User: I'm working from a nanobody modelled against a bacterial tautomerase family protein, and I'd like to learn what makes a better binder for it.
Target, tautomerase family protein: MPLVRIDIRKHADPLFARKIGEVVYRAMRTTIGVPDKDNFQILNEHDGGHFVYDPSYLDIARTDGLVYLQITLNEGRTLDQKKALYLAIADGLHAELAIRREDVFISLVEVKKENWSFGNGLAQYAN
Binder, starting nanobody: QVQLQESGGGLVQAGGSLRLSCAASRSISSFISMNWYRQPPGMQRELVATILRLGLTLYADSVKGRFTISRDRARNTVYLQMNSLKPEDTGVYYCNAERYEGNPYDVADYWGQGTQVTVSS

Predicted complex (target, then binder):
């Protein structure tokens, strides 16, 4: 159901982005009702010249450890559910991977169900 | 300074079980992750299982449902329970631990010597 993009600086652990993804999936299951066997993620690592952020926008100090998360999901979650998701991701990444909470950057992209095709050129959610 | 020692490998028939152990010379609570890797004959080392600081686990697709990673903090030991073993599970199994040195991009990384697992058909 949700599609997750994870963008980080290249890490020495080739599984670091995979570990981030597992924390994000747990957060989605516990806060916004994502079921088991519904995990779609694109994991990217970038060289230093291709990873740009503002170090202090909104007085939040960011480092090269910044994690960009973009989550495309169906419309319909409440603001309270979204806030719970943001906290669960930031707290989970801190607790599991020692990522600074200030370095967790989340953007949600809400879409209508008709805007998905999961394969075969069909709109599986618009029948 | 950190030493990891694997044990529990051996020869087993297909469909059998083995339990690998990895004893650490220091408290395993200091690590951000404990991992099992394997190296099949003639192939590159690949991840088998991970356990994170607070117990979140990750498995290779090829072992999901058959293998379980666990730990005993009191004994400073991480385990890999391997059930329903297949000949393709044959390889040298390595324990790995990671600790961050102040931030997630400054990693101290420790490896055991490996233990052989051979699954006969």
């Amino acid at each position: 159901m949700p599609l997750v993009r994870i963008d980080i600086r290249k890490h020495a652990d080739p599984l670091f982005a995979r570990k981030i993804g597992e924390v994000v999936y747990r957060a989605m299951r516990t806060t916004i009702g994502v079921p088991d066997k519904d995990n779609f993620q694109i994991l990217n690592e970038h060289d230093g010249g291709h990873f740009v952020y503002d170090p202090s926008y909104l007085d939040i100090a960011r480092t090269d450890g910044l994690v960009y998360l973009q989550i495309t999901l169906n419309e319909g979650r409440t603001l309270d559910q979204k806030k719970a998701l943001y906290l669960a991701i930031a707290d989970g990444l801190h607790a599991e991977l020692a990522i600074r909470r200030e370095d967790v950057f989340i953007s949600l992209v809400e879409v209508k169900k008709e805007n998905w095709s999961f394969g075969n050129g069909l709109a599986q959610y618009a029948n | 300074q950190v030493q990891l020692q694997e044990s529990g490998g051996g020869l087993v028939q297909a469909g059998g079980s083995l339990r690998l152990s990895c004893a650490a010379s220091r408290s395993i609570s200091s690590f951000i992750s404990m991992n099992w890797y394997r190296q099949p004959p003639g192939m590159q080392r690949e991840l088998v299982a991970t356990i994170l600081r607070l117990g979140l686990t990750l498995y290779a697709d090829s072992v999901k449902g058959r293998f379980t990673i666990s730990r005993d903090r009191a004994r400073n030991t991480v385990y890999l329970q391997m059930n329903s073993l297949k000949p393709e599970d044959t390889g040298v199994y390595y324990c790995n631990a990671e600790r961050y040195e102040g931030n997630p991009y400054d990693v101290a990384d420790y490896w055991g010597q490996g233990t052989q697992v051979t699954v006969s058909s």
How does this design sit on the target?

Expert: Everything here, structures and outcomes alike, comes from computation; no assay has measured any of it. In the model, CDR2 lies along the target's helices. The binder's L52 touches the target's K19, E96 and L97, L56 sits among E22, V23, R26 and E96, and L58 meets R18 and E22. The R53 side chain hydrogen-bonds to the backbone of the target's H94 and A95. From CDR1, I32 rests on E96, L97 and A98, while S33 hydrogen-bonds to K19. CDR3 covers the loops: E98 forms a salt bridge with K19 but lies near the like-charged D13, Y100 meets L97 and A98, and P104 and Y105 reach H11 and F16. This is the first parent sequence. A mutant replaces it only if it ranks higher.

User: Start in CDR2, with L56M. What does that substitution do?

Expert: Predicted binding is essentially unchanged, so the parent sequence stays. M56 keeps the contacts of L56 with the target's E22, V23 and R26 but loses the one with E96. Both side chains are hydrophobic and similar in size, which probably explains why so little changes.

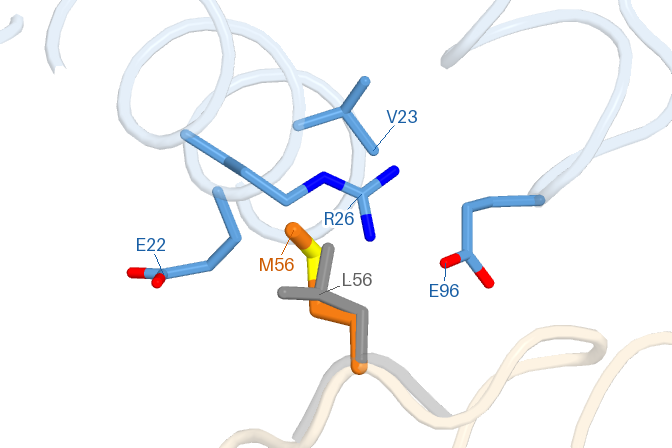
Binder substitution L56M, with the old side chain gray, the new one orange and the target's E22, V23, R26 and E96 blue. Throughout, dashed lines are the polar contacts of just the one model drawn; a bond that most other predictions lack is treated as absent in the text.

User: What about a double mutant, L52F in CDR2 with E98R in CDR3?

Expert: It ranks far lower in the calculation, and the parent sequence is kept. L52 touches the target's K19, E96 and L97, and E98 pairs with K19 while sitting near D13. The model can't place either new side chain reliably, so no new contacts can be read. With two substitutions made together, neither can be blamed alone.

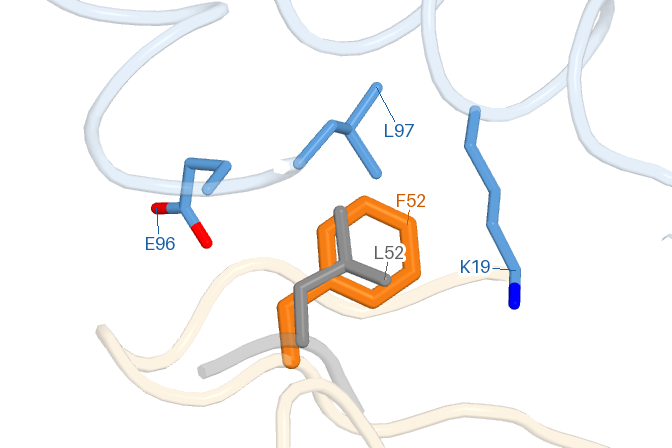
The L52F substitution in the binder, shown with the target's K19, E96 and L97.

User: And I32R in CDR1 together with L56I in CDR2?

Expert: This pair is disfavored by the calculation, though less severely than the last, and neither substitution is carried forward. I32 rests on the target's E96, L97 and A98; L56 sits among E22, V23, R26 and E96. The placement of both replacements is uncertain. Arginine puts a charge where a greasy side chain met L97 and A98, which may hurt, but the pair doesn't separate the two effects.

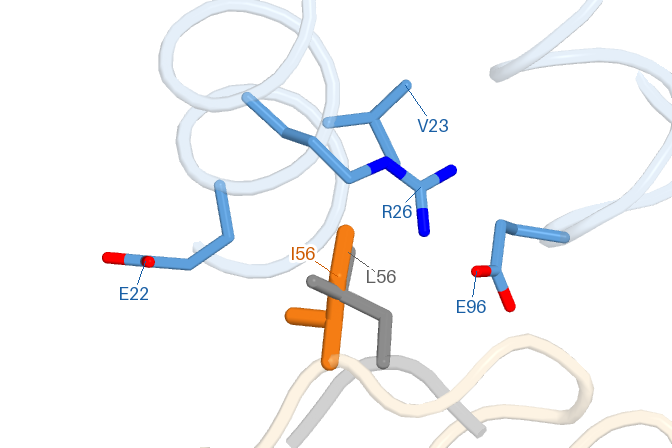
Binder substitution L56I beside the target's E22, V23, R26 and E96.

User: Next, L54I with T57R, both in CDR2?

Expert: Affinity is expected to fall sharply, so the parent sequence stands. L54 packs against the target's A95, and its backbone hydrogen-bonds to E96; T57 only grazes E22. The mutant's pose is too uncertain to show what replaces these contacts. The cause stays open, including which substitution matters more.

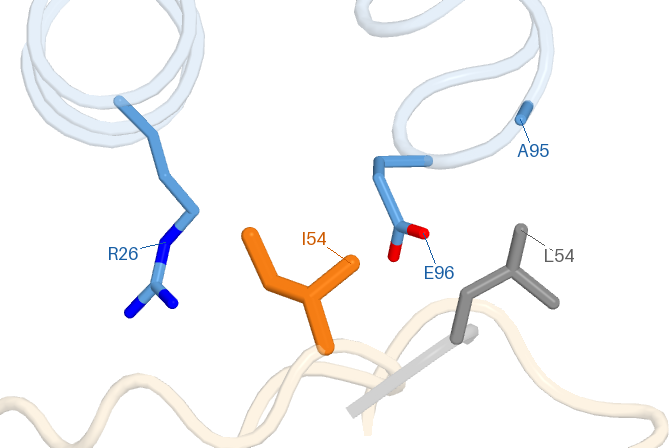
Binder substitution L54I near the target's R26, A95 and E96.

User: Try L52 by itself, then, as L52N?

Expert: The modelled interaction gets much weaker, and L52 remains. Here the change is isolated: L52 alone loses its place against the target's K19, E96 and L97. No trustworthy pose shows where N52 goes. A likely reason is polarity, since asparagine offers far less hydrophobic surface to L97 than leucine does.

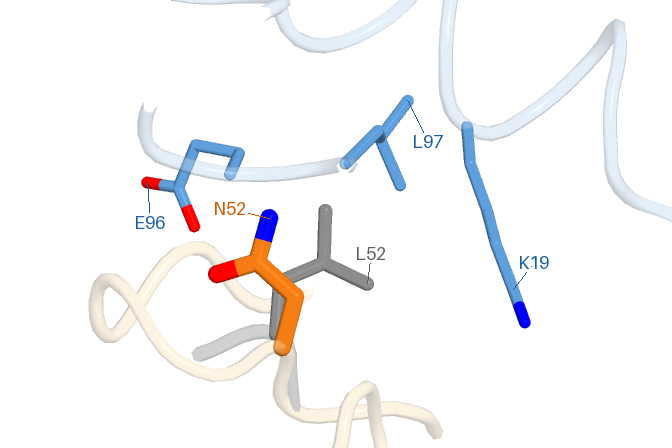
Binder substitution L52N, laid onto the earlier design's pose, with the target's K19, E96 and L97.

User: How does L52F fare when paired with Y100V in CDR3?

Expert: Predicted binding is greatly reduced, and the parent sequence is retained. L52 meets the target's K19, E96 and L97, while Y100 covers L97 and A98, so both substitutions alter the surroundings of L97. Neither new side chain has a dependable position in the model. L52F has now appeared in two poor mutants, but never alone, so its own effect is unproven.

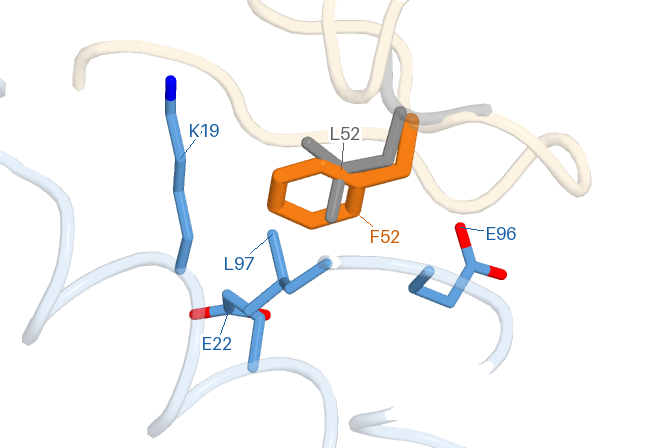
Binder substitution L52F with the target's K19, E22, E96 and L97.

User: What happens with T50Q in CDR2 plus Y105I in CDR3?

Expert: The calculation ranks this mutant far lower, leaving the parent sequence in place. T50 makes only slight contact with the target's K19. Y105 does more: its side chain hydrogen-bonds to the backbone of R9 and packs against R9, H11, F16 and G65. Isoleucine has no hydroxyl to make that bond, a plausible part of the loss, although T50Q may contribute and the new pose is unreliable.

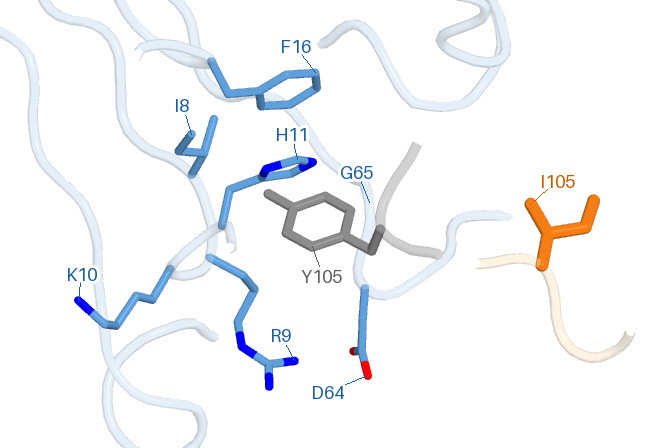
Binder substitution Y105I, laid onto the earlier design's pose, with the target's I8, R9, K10, H11, F16, D64 and G65.

User: Could you isolate E98R?

Expert: On its own, it is strongly disfavored by the calculation, so E98 stays. The glutamate forms a salt bridge with the target's K19 while lying near D13, which carries the same charge. Arginine reverses the charge. It could in principle suit D13, but it can't keep the bridge to K19 and may repel that lysine instead. The model gives no firm position for R98, so this is an inference.

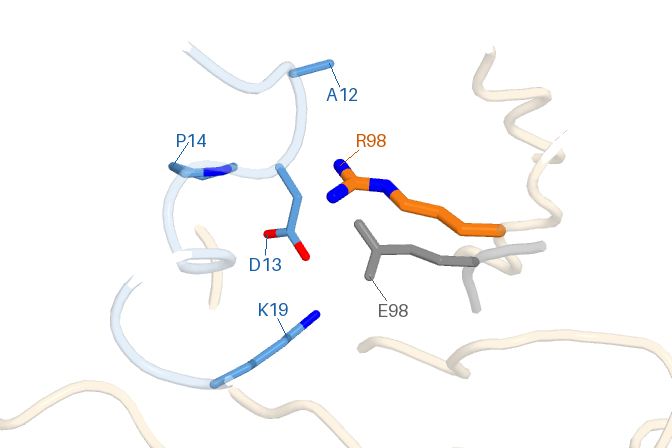
Binder substitution E98R near the target's A12, D13, P14 and K19.

User: And a neutral side chain there, E98M?

Expert: Predicted binding is greatly improved, and E98M joins the parent sequence. The salt bridge with the target's K19 disappears, but so does the like charge beside D13, and M98 now packs against D13. Taken with E98R, this suggests that an uncharged side chain suits a spot between an acid and a lysine, because it repels neither.

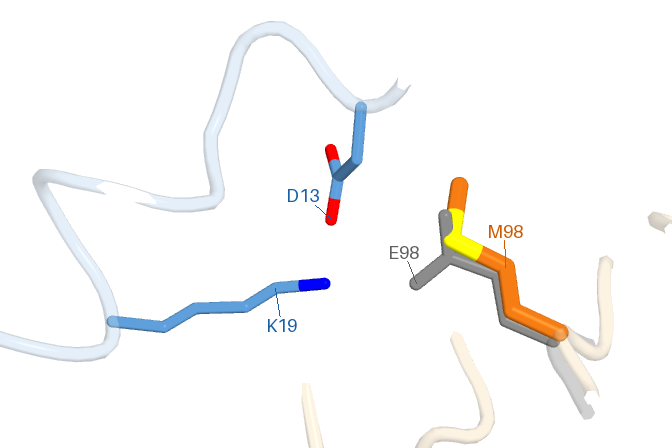
Binder substitution E98M with the target's D13 and K19.

User: With M98 in place, what does P104A do in CDR3?

Expert: It ranks lower, so P104 is kept. The backbone hydrogen bond from position 104 to the target's H11 survives, and Y100 even gains contact with H11. The listed contacts therefore don't explain the drop. One possibility is that alanine, being smaller and lacking proline's ring, holds the loop less firmly.

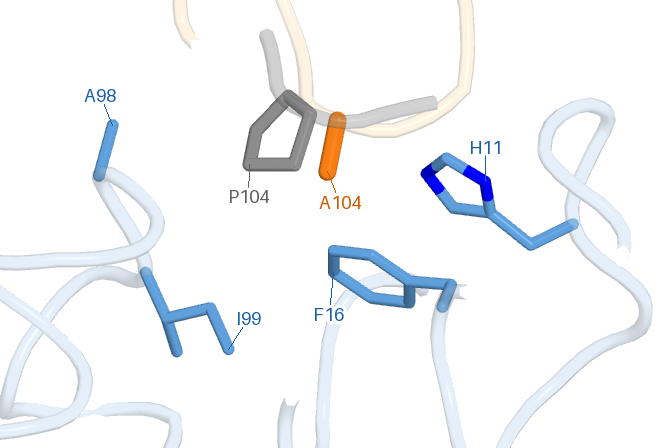
Binder substitution P104A near the target's H11, F16, A98 and I99.

User: Now S33T in CDR1 and L52M in CDR2, made together?

Expert: Affinity is expected to be enhanced, and both substitutions are carried forward. T33 keeps the hydrogen bond to the target's K19 and adds packing against it. M52 retains the contacts with K19, E96 and L97 and gains E22. Elsewhere, the binder's N35 picks up a hydrogen bond to K19, and V107 touches A12. The extra methyl of threonine and the long, hydrophobic methionine plausibly cover more of K19, but the credit can't be divided between them.

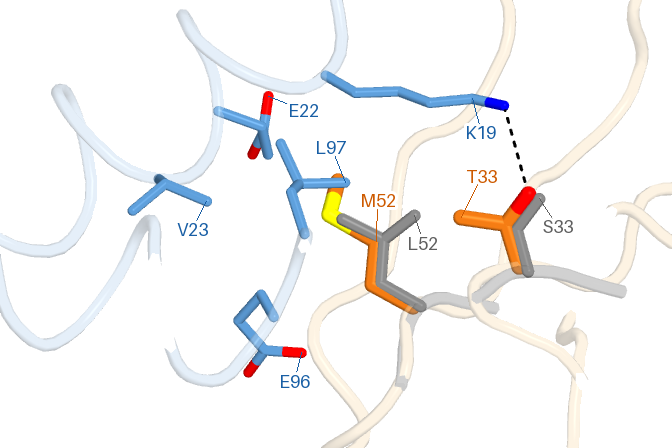
Binder substitutions S33T and L52M with the target's K19, E22, V23, E96 and L97.

User: What about I32T in CDR1, on this newer parent sequence?

Expert: Predicted binding improves again, and I32T is retained. Both I32 and T32 pack against the target's L97, so the direct contact hardly differs. The rest of the interface shifts: R53 gains packing on A95, and Y100 gains contact with H11 and a hydrogen bond to D13. In exchange, Y100 leaves A98, P104 loses its backbone bond to H11, and Y105 loses its bond to the backbone of R9. The gains around Y100 may outweigh those losses, though the contacts don't settle it.

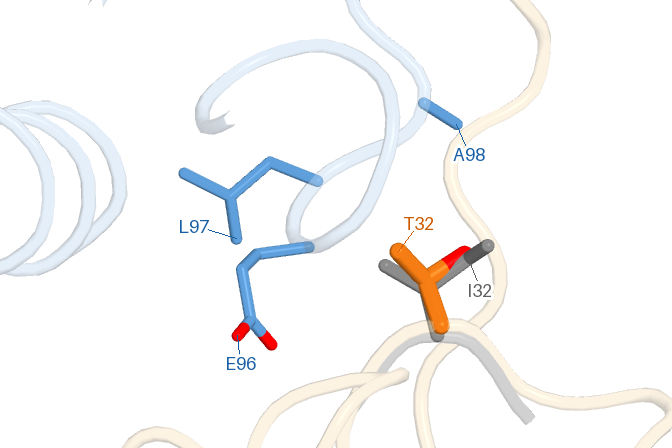
Binder substitution I32T beside the target's E96, L97 and A98.

User: Does Y100V work as a single substitution here?

Expert: The modelled interaction gets weaker, so Y100 stays. In this parent sequence, the tyrosine packs against the target's H11, D13, F16 and L97 and hydrogen-bonds to D13 and K19. V100 touches only A98. P104 regains a backbone bond to H11 and meets A98 and I99, but gives up packing on R9 and H11 and a backbone-to-backbone bond with A12. Valine is smaller and has no hydroxyl, which fits the loss of both packing and hydrogen bonds.

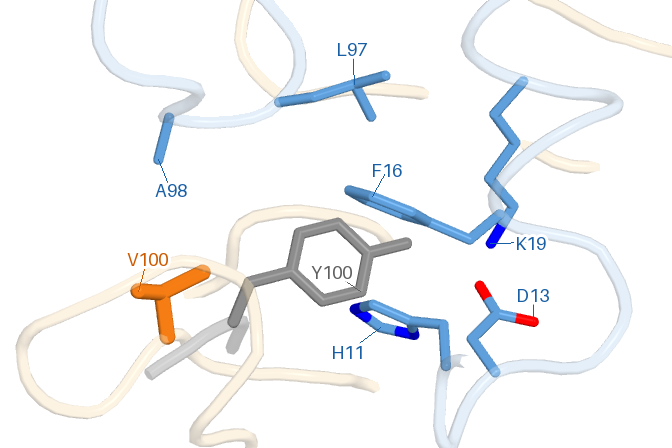
Binder substitution Y100V with the target's H11, D13, F16, K19, L97 and A98.

User: And L56I alone?

Expert: It is strongly disfavored by the calculation, and L56 is kept. I56 still packs against the target's E22, V23, R26 and E96, but the backbone hydrogen bond from position 56 to E96 is lost. Further away, Y100 loses its bond to K19 and its packing on D13, while P104 trades R9 for H11, F16 and I99. Isoleucine matches leucine in size and polarity, so its different branching may be what matters; the local contacts alone don't account for so large a drop.

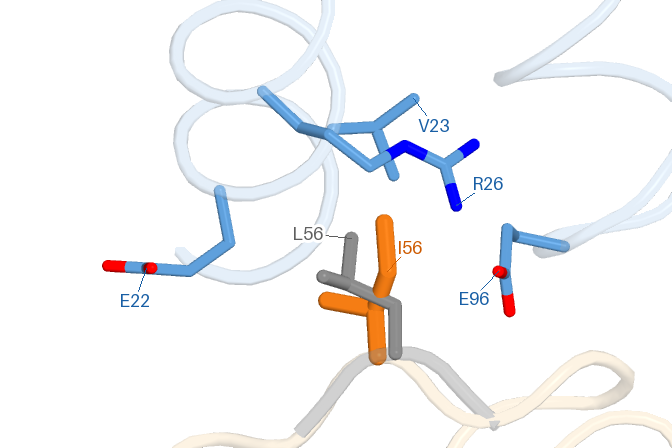
Binder substitution L56I with the target's E22, V23, R26 and E96.

User: Moving to CDR3, what does N103Q do?

Expert: It leaves predicted binding about where it was, so the parent sequence stands. N103 only brushes the target's H11, and the longer Q103 adds equally faint touches on T63, D64 and G65. Meanwhile, Y105 loses its hydrogen bonds to R9 and D64 and its packing on R9. Why that loss costs so little isn't clear from the contacts.

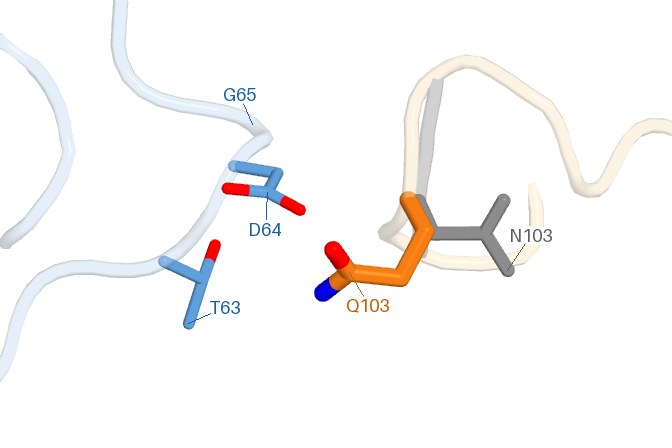
Binder substitution N103Q near the target's T63, D64 and G65.

User: Would an aromatic ring at the same position, N103Y, change that?

Expert: There is no meaningful change in the predicted ranking, and N103 remains. Y103 leaves H11 and makes only marginal contact with the target's T63, R100 and D103, while Y105 loses its hydrogen bond to D64. Position 103 seems to lie at the edge of the interface, where even a large side chain finds little to hold.

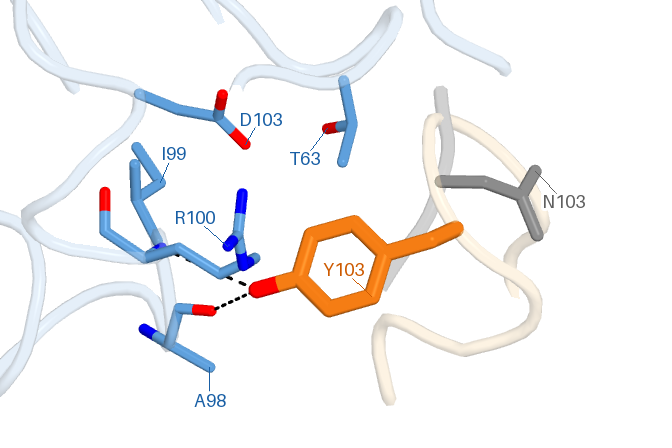
Binder substitution N103Y with the target's T63, A98, I99, R100 and D103.

User: And V107L, also in CDR3?

Expert: The calculation puts it level with the parent sequence, which is left as it is. V107 packs against the target's A12, and L107 does the same while also reaching D13. The larger side chain adds contact, but D13 is charged, so a greasy group probably gains little there.

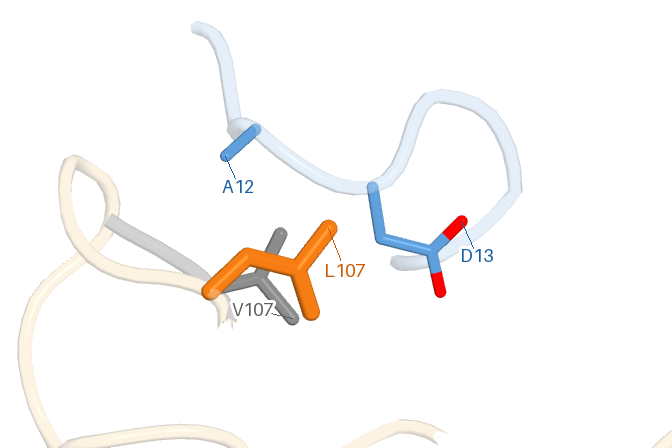
Binder substitution V107L with the target's A12 and D13.

User: Which design is best overall, then, and what does its interface look like?

Expert: The best-ranked design carries I32T, S33T, L52M and E98M, and its predicted binding is far better than that of the starting nanobody.
Best-ranked nanobody: QVQLQESGGGLVQAGGSLRLSCAASRSISSFTTMNWYRQPPGMQRELVATIMRLGLTLYADSVKGRFTISRDRARNTVYLQMNSLKPEDTGVYYCNAMRYEGNPYDVADYWGQGTQVTVSS

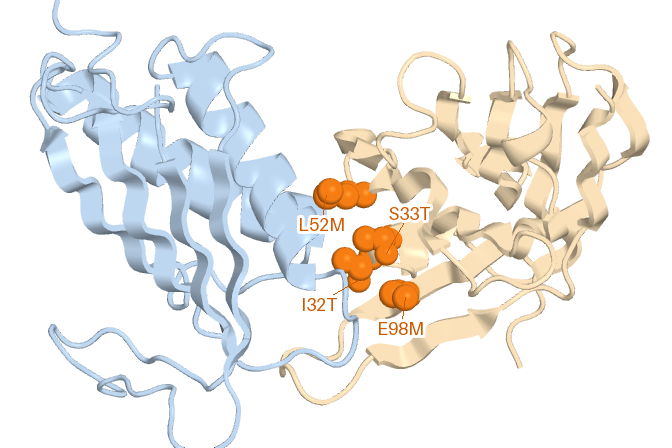
The whole modelled complex, with the target pale blue, the binder pale orange and the side chains that differ from the start as orange spheres.

User: So what does this target want from a binder?

Expert: The predictions favor a hydrophobic CDR2 against the target's helices. At position 52, methionine does well alongside S33T, asparagine fails alone, and phenylalanine appears only in poor pairs. At 56, leucine is favored; methionine matched it in the starting design, but isoleucine is costly, so similar size isn't enough. R53 is untested, yet its hydrogen bonds to the backbone of H94 and A95 make it worth keeping.

Around the target's K19, small polar CDR1 residues look suitable: T33 and N35 both hydrogen-bond to it, and T32 is favored over isoleucine while still touching L97.

In CDR3, position 98 calls for a neutral, hydrophobic side chain. Methionine is strongly favored over glutamate, and arginine is strongly disfavored. Position 100 wants tyrosine, which can both pack and hydrogen-bond near D13 and K19. Proline is preferred to alanine at 104. Y105 is probably worth keeping, though its only replacement came with T50Q. Positions 103 and 107 tolerate the changes tried, so they offer little leverage.

The main things to avoid, then, are charge at 98, polarity at 52, and trimming Y100. All of this is what the model favors; whether any of these designs really binds remains unknown.